# Fitting a minibinder to a phage tail assembly protein

Our target was a phage tail assembly protein from Oligoflexus sp., possibly just one domain of it. The site was a helical surface, with Tyr33, Gly45, Leu48, Phe68 and Phe79 lying among charged residues such as Lys41, Glu42 and Arg76.

Target sequence: MEIKLKWPFEHEGTRYESIKVPDYIQVGHRRIYAKSKDLEKEDAGITLCAALCEIPEAAFDRLSLDDFEKLTGAVRDLFNSAGQKKQKSQPKKETSRGS

Starting minibinder, 94 residues: MSSKERVTEILKRLLRRGFRKLDKKDDKGVSADELEKFKKRGTRTMKREFSKVINSSDVSKEEAKELRKLARVFVNFFEIVVFIRIIERREEEQ

Predicted complex (target, then binder):
């Protein structure tokens, strides 16, 4: 999905007017977990979001707070949606053996 | 250091404490279900602590509005990081 920026910006010759957020979690996103264990605490969120969106971390410093809140909220919702799928939406159906 | 900057540093400290608690549980090898419970309780606690710090501060109304946005970003960061740990733990349990 694409998140349209309220405050577009330029960084190193690239103009950012929207940021793509992945539609689903992929195997490559496991490297985000490894990075989060090694990170300084408040930087972990920035590094994870930048890696997920394949955007330079320095470009994230240019985001307005409004856009940053919107983007990080979309990333959070992506992960919450993935968790809902694994749990099955209804208790009546019997789930797979994976969880 | 301004009042806004001081409050920002306190919010960062609270976020760091949340991540340290996550690392402790992860190191103990707690289950993915326990991490789910930790995420839920930790998110609720963090939201409450952020509001408390901002509301008790002497920052301007405009600054408080910005700090509340930052607090919501920090809650998003916390949930994202914990959820990634939950996914990795569930795969390990298989």
């Amino acid at each position: 999905m694409e998140i349209k920026l309220k405050w577009p910006f330029e960084h190193e010759g690239t103009r950012y007017e929207s940021i793509k957020v992945p539609d689903y979690i992929q195997v490559g996103h496991r490297r985000i977990y490894a990075k989060s264990k090694d990170l300084e605490k408040e930087d972990a969120g920035i590094t994870l979001c930048a890696a997920l969106c394949e955007i330079p971390e320095a470009a994230f410093d240019r985001l307005s707070l409004d856009d940053f809140e919107k983007l990080t909220g979309a990333v959070r919702d992506l992960f919450n949606s993935a968790g809902q799928k694994k749990q099955k939406s209804q208790p009546k159906k019997e789930t797979s053996r994976g969880s | 250091m301004s009042s806004k900057e001081r409050v920002t540093e306190i919010l960062k400290r609270l976020l760091r404490r949340g991540f340290r608690k996550l690392d402790k549980k992860d190191d103990k090898g707690v289950s993915a279900d326990e991490l789910e419970k930790f995420k839920k309780r930790g998110t609720r606690t963090m939201k409450r602590e952020f509001s408390k710090v901002i509301n008790s501060s002497d920052v301007s109304k405009e600054e408080a509005k910005e700090l509340r946005k930052l607090a919501r970003v920090f809650v998003n960061f916390f949930e994202i990081v914990v959820f990634i740990r939950i996914i990795e733990r569930r795969e390990e349990e298989q």

The binder met this surface with its first and third helices. Every structure and outcome here was computed, and none has experimental support. Each trial was compared with the baseline, the best design up to that point.

## Helix 3 and the flanking lysines

We began with Phe77→Val + Glu79→Met + Arg85→Phe + Arg90→Asn, all in the binder's helix 3. The design ranked about level. Val77 kept the target's Gly45 but lost Ile46, Phe68 and Thr72, and Met79 lay against its Arg76 without the old salt bridge. Phe85 settled on the target's Tyr33, while position 90 stayed unengaged. Gains and losses may have cancelled.

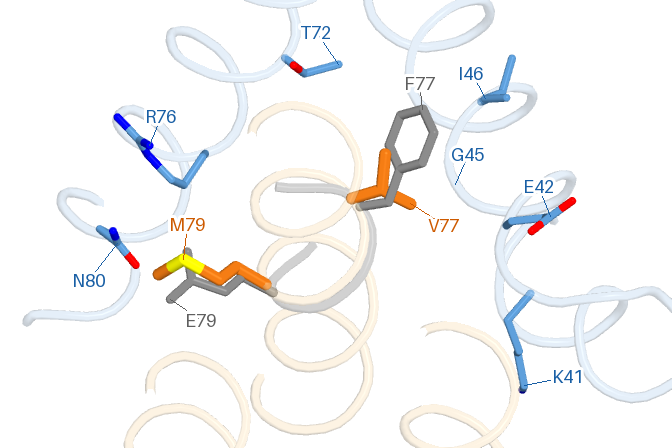
Phe77→Val + Glu79→Met near the target's Gly45 and Arg76, with old side chains gray, new ones orange and target residues blue. Here and below, any dashes link polar atoms that lie close in one sampled model; a bond that most other predictions lack is treated as absent in the text.

Trial 2 was Ile80→Phe, and it ranked worse. This helix 3 isoleucine had rested on the target's Val75, Arg76 and Phe79. The ring kept those and added Gly45, Leu48 and Cys49, so perhaps it crowded a space already well filled.

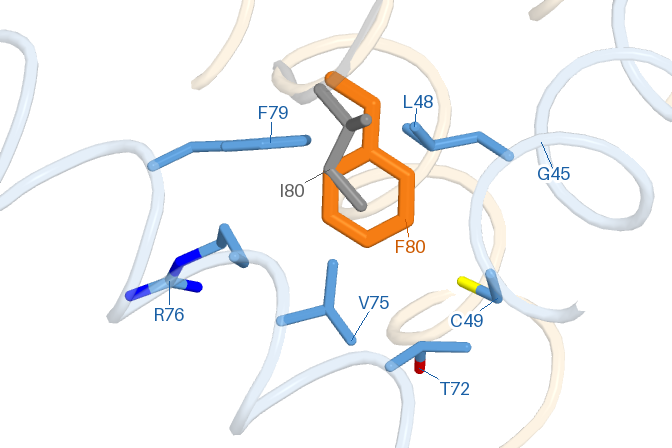
Ile80→Phe among the target's Leu48, Cys49, Val75 and Phe79.

Asp26→Asn, in helix 1, was predicted to be tolerated. A salt bridge to the target's Lys37 faded to a glancing contact, suggesting that this charge pair contributed little.

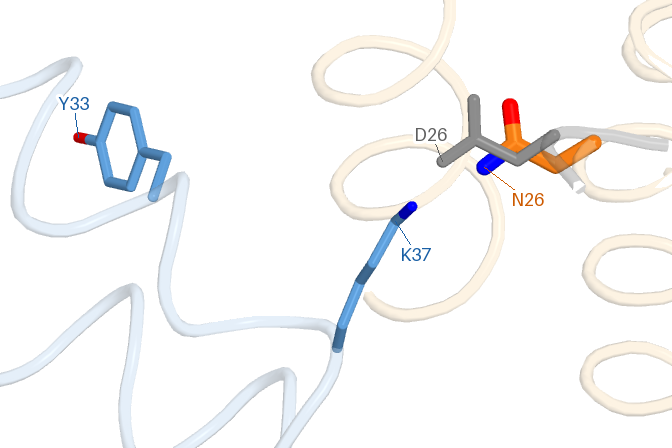
Asp26→Asn with the target's Tyr33 and Lys37.

Next came Phe19→Leu + Glu79→Gln + Ile80→Thr + Arg85→Phe. The predicted effect was strongly negative, and the binder could not be placed reliably. The swaps removed a ring from the target's Lys41 and a charge from its Arg76, and put a polar group where isoleucine had met its Val75 and Phe79. No single swap could be blamed.

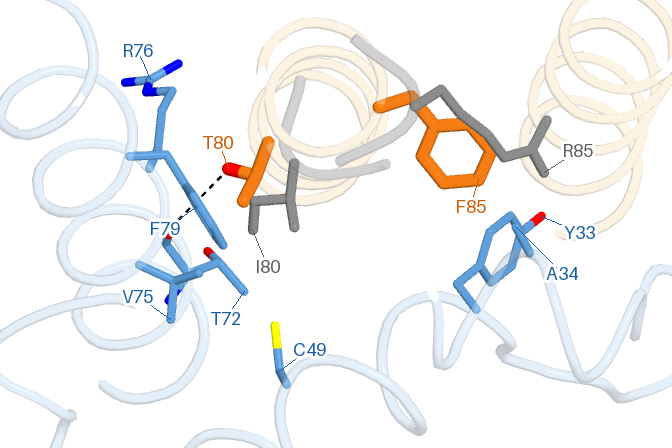
Ile80→Thr + Arg85→Phe with the target's Tyr33, Val75 and Phe79.

With Lys69→Tyr, in helix 3, predicted affinity decreased. Lysine had touched the target's Leu65 and formed a salt bridge with Asp66. Tyrosine touched both, and Glu69 too, but a neutral ring probably suited that acidic patch less well.

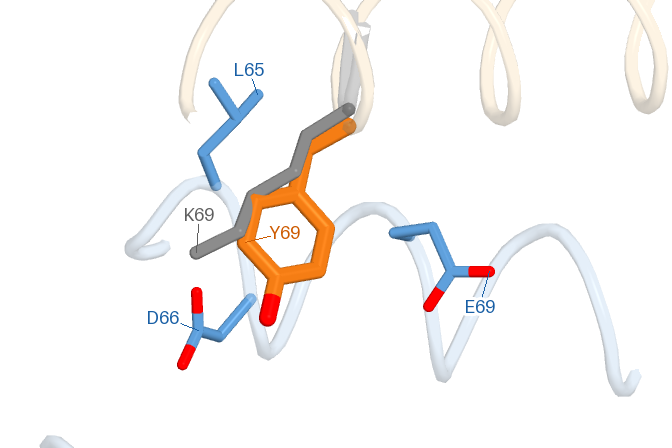
Lys69→Tyr beside the target's Leu65, Asp66 and Glu69.

Trial 6, Arg16→Asn + Lys69→Tyr + Asn76→Asp + Phe77→Trp, was far less likely to bind, by the model. No dependable arrangement emerged. It gave up salt bridges to the target's Glu42 and Asp66, charged a residue that had hydrogen-bonded to its Thr72 and Arg76, and enlarged the ring over its Gly45. Only Tyr69 had been tried alone.

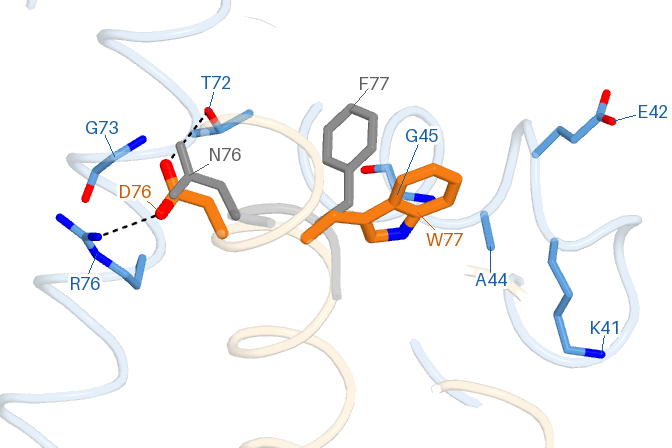
Phe77→Trp + Asn76→Asp near the target's Gly45, Thr72 and Arg76.

Phe19→Leu + Glu79→Gln + Ile80→Thr + Arg90→Gln ranked far worse, again leaving the complex uncertain. The binder's Arg90 had held no lasting contact, so suspicion fell on the swaps shared with trial 4.

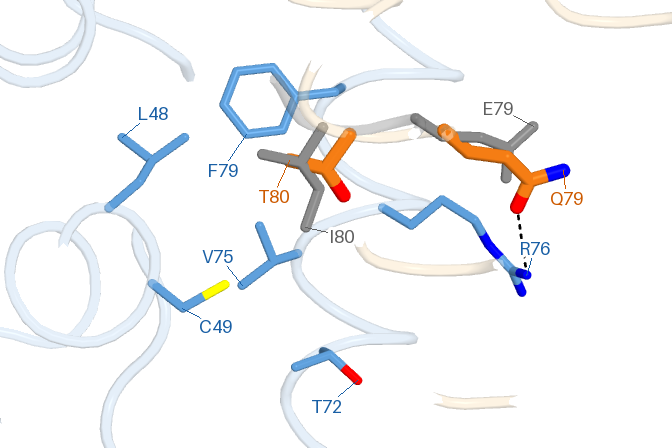
Ile80→Thr + Glu79→Gln with the target's Val75, Arg76 and Phe79.

Arg85→Phe by itself left the ranking essentially unchanged. Arginine had grazed the target's Tyr33 and Lys37. The ring leaned on Lys37, while the binder's Leu15 slipped off the target's Glu42.

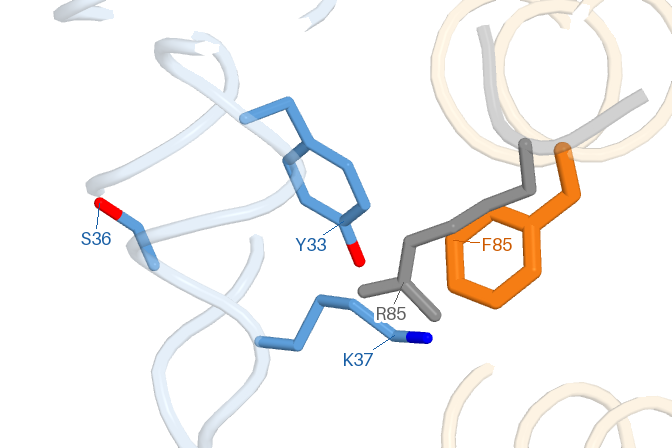
Arg85→Phe near the target's Tyr33, Ser36 and Lys37.

Phe19→Leu alone, in helix 1, had a neutral predicted effect. The ring had lain against the target's Lys41, whereas leucine only brushed it and Leu39. That pointed to Gln79, Thr80 or a combined effect in trials 4 and 7. Putting polar threonine into a hydrophobic contact was a plausible cause, but was never isolated.

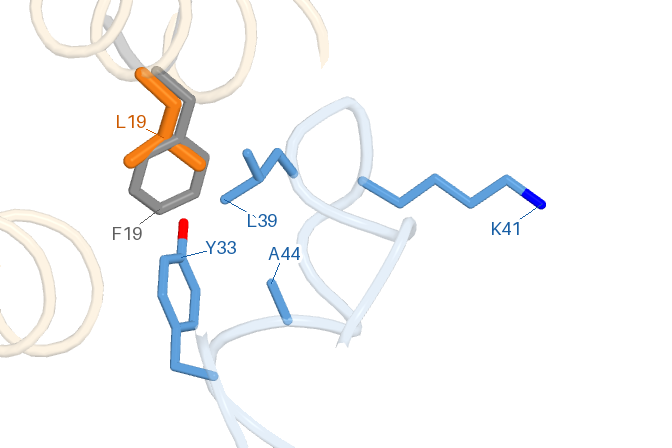
Phe19→Leu near the target's Leu39 and Lys41.

## Around the target's Gly45 and the rim

Trial 10, Phe77→Leu, ranked better and became the baseline. Of the ring's target partners, Gly45, Ile46, Phe68 and Thr72, leucine kept only Gly45. Elsewhere, the binder's Phe83 left the target's Gly83, and its Lys69 lay closer against the target's Asp66. These contacts did not explain the gain. Leucine may simply have fitted more comfortably; valine had ranked level, but alongside other swaps.

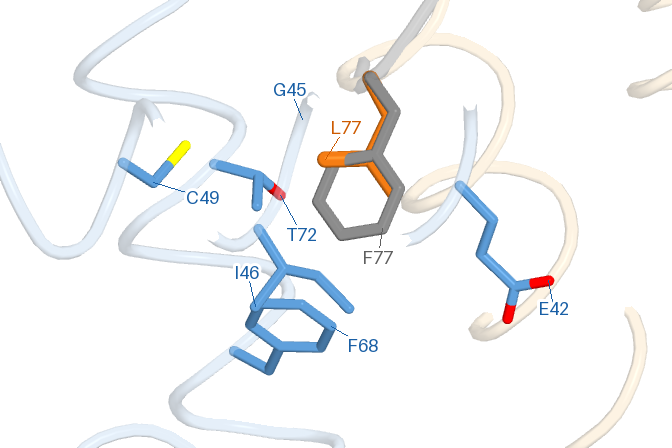
Phe77→Leu with the target's Gly45, Ile46, Phe68 and Thr72.

Glu91→Trp, at the end of helix 3, made no real difference to the ranking. Glutamate had only skimmed the target's Arg30 in this baseline, and tryptophan's firmer contact there brought no evident benefit.

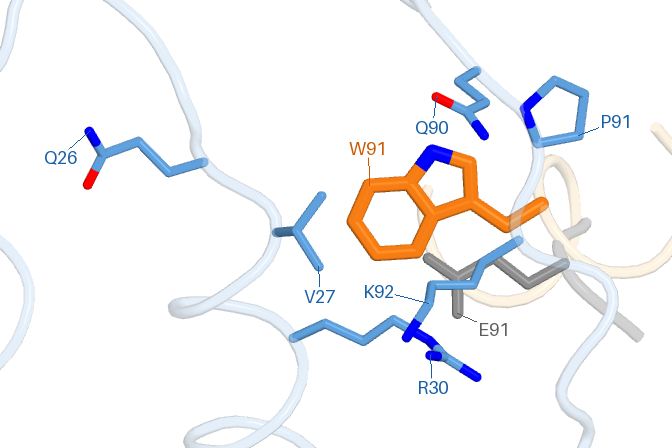
Glu91→Trp beside the target's Arg30.

Phe19→Tyr was predicted to be tolerated. This helix 1 ring traded its contact with the target's Lys41 for a faint one with Glu42. Like leucine, tyrosine suggested an undemanding position.

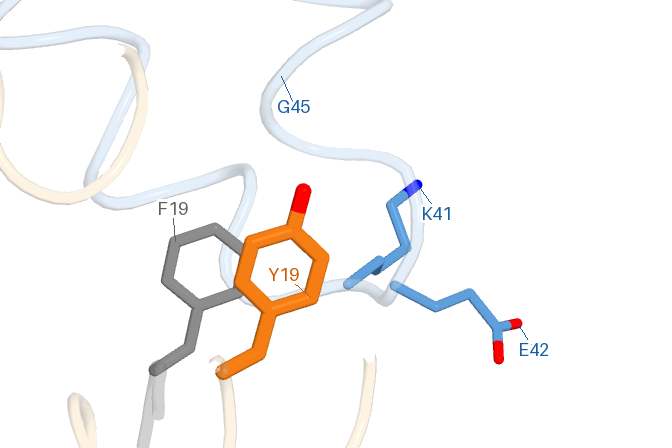
Phe19→Tyr near the target's Lys41 and Glu42.

With Val81→Phe, in helix 3, predicted affinity increased, and the swap joined the baseline. Valine had hardly reached the target's Lys41 and Gly45, whereas the ring covered Ser36, Ala44 and Gly45. Such small residues probably left room for a large hydrophobic group. The binder's Asn76 also gained a hydrogen bond to the backbone of the target's Glu69, and its Ile87 met the target's Ala82.

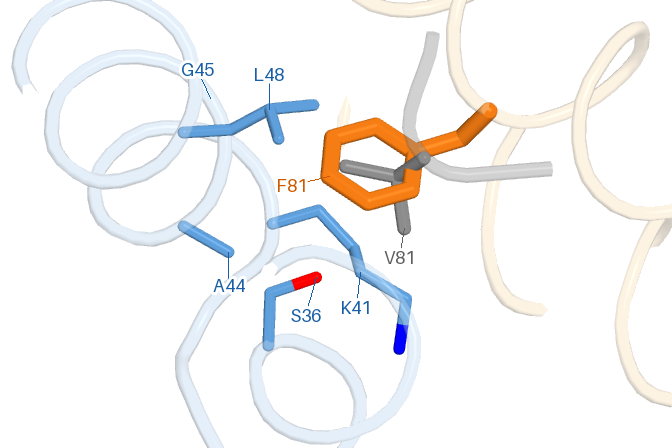
Val81→Phe with the target's Ser36, Ala44, Gly45 and Leu48.

## The binder's tip and the target's Arg76 region

Gln94→Thr ranked level with the baseline. Neither side chain, in the binder's terminal loop, stayed in touch with the target.

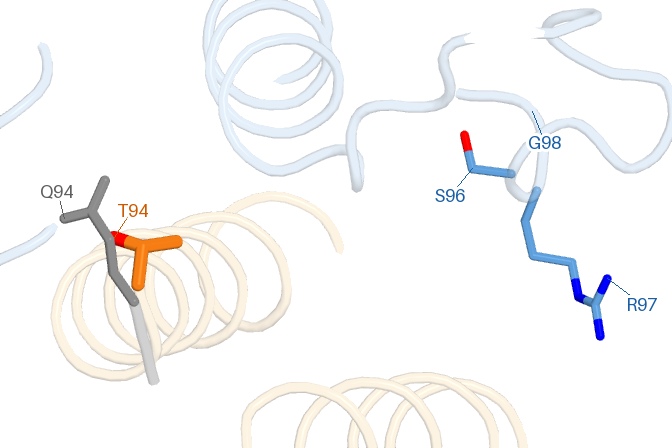
Gln94→Thr with the target's Ser96, Arg97 and Gly98.

Glu79→Arg was predicted to be damaging. In helix 3, a salt bridge to the target's Arg76 became a close approach of positive charges, and the binder's Asp23 lost its bridge to the target's Lys41. Repulsion seemed the likely cause, since uncharged methionine had been accepted within trial 1.

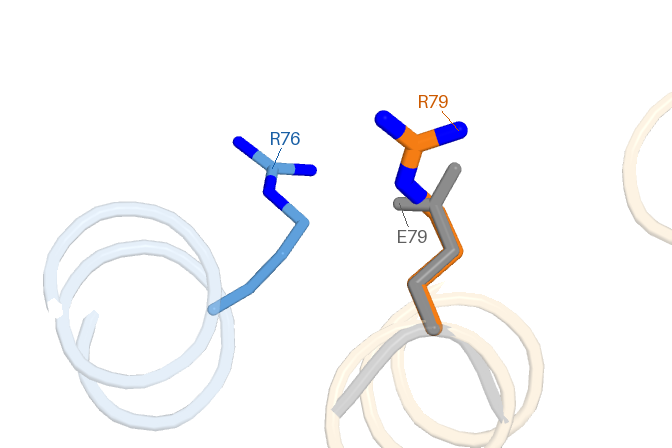
Glu79→Arg beside the target's Arg76.

Trial 16 combined Glu9→Arg + Leu15→Tyr + Asp33→Thr + Phe83→Gln. The predicted effect was positive, and the whole set was kept. Positions 9, in helix 1, and 33, in helix 2, made no stable target contact before or after. In helix 1, Leu15 had grazed the target's Glu42, whereas Tyr15 rested on its Lys41 and hydrogen-bonded to that residue's backbone. In helix 3, Gln83 kept the target's Phe79 and Asn80 but released Arg76.

The binder's Lys39 and Glu79 gained hydrogen bonds to the target's Asn80, while its Glu79 and Asp23 lost their salt bridges. The new hydrogen bonds may have helped, but credit could not be divided among the swaps.

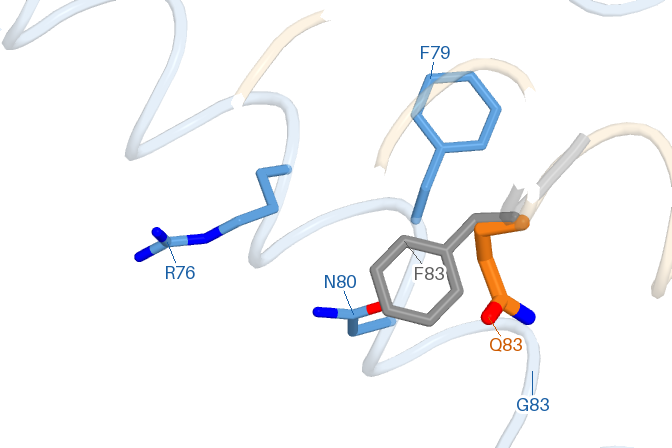
Phe83→Gln with the target's Arg76, Phe79, Asn80 and Gly83.

## What this target wants

The best design carried Glu9→Arg + Leu15→Tyr + Asp33→Thr + Phe77→Leu + Val81→Phe + Phe83→Gln. It ranked far better than the start, with a confidently predicted interface.

Final sequence: MSSKERVTRILKRLYRRGFRKLDKKDDKGVSATELEKFKKRGTRTMKREFSKVINSSDVSKEEAKELRKLARVFVNLFEIFVQIRIIERREEEQ

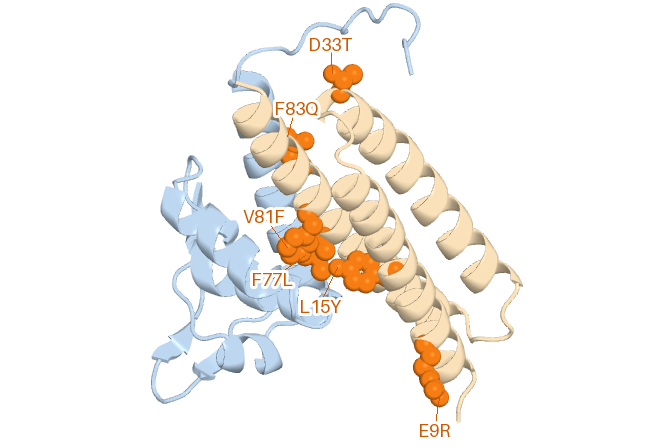
The final complex, with the target pale blue, the binder pale orange and side chains changed from the start as orange spheres.

The predictions favor a hydrophobic core on the binder's helix 3, with each side chain sized to its place. That means leucine at 77 over the target's Gly45, isoleucine at 80 against its Val75 and Phe79, and phenylalanine at 81 over its Ala44 and Gly45. The binder's Val73 and Ile84 extended this core, though neither was varied.

Around the core, they favor lysine at binder position 69, facing the target's Asp66, and glutamate rather than arginine at 79, beside its Arg76. The binder's Asn76, Tyr15 and Gln83 belonged to the best interface, but were never tested singly. Its positions 19, 26, 85, 91 and 94 accepted the single swaps tried.

The predictions argue against a bulky ring at binder position 80, tyrosine at 69 and positive charge at 79, and more tentatively against threonine at 80. Fit and charge appeared to matter more than how much of the target a side chain touched.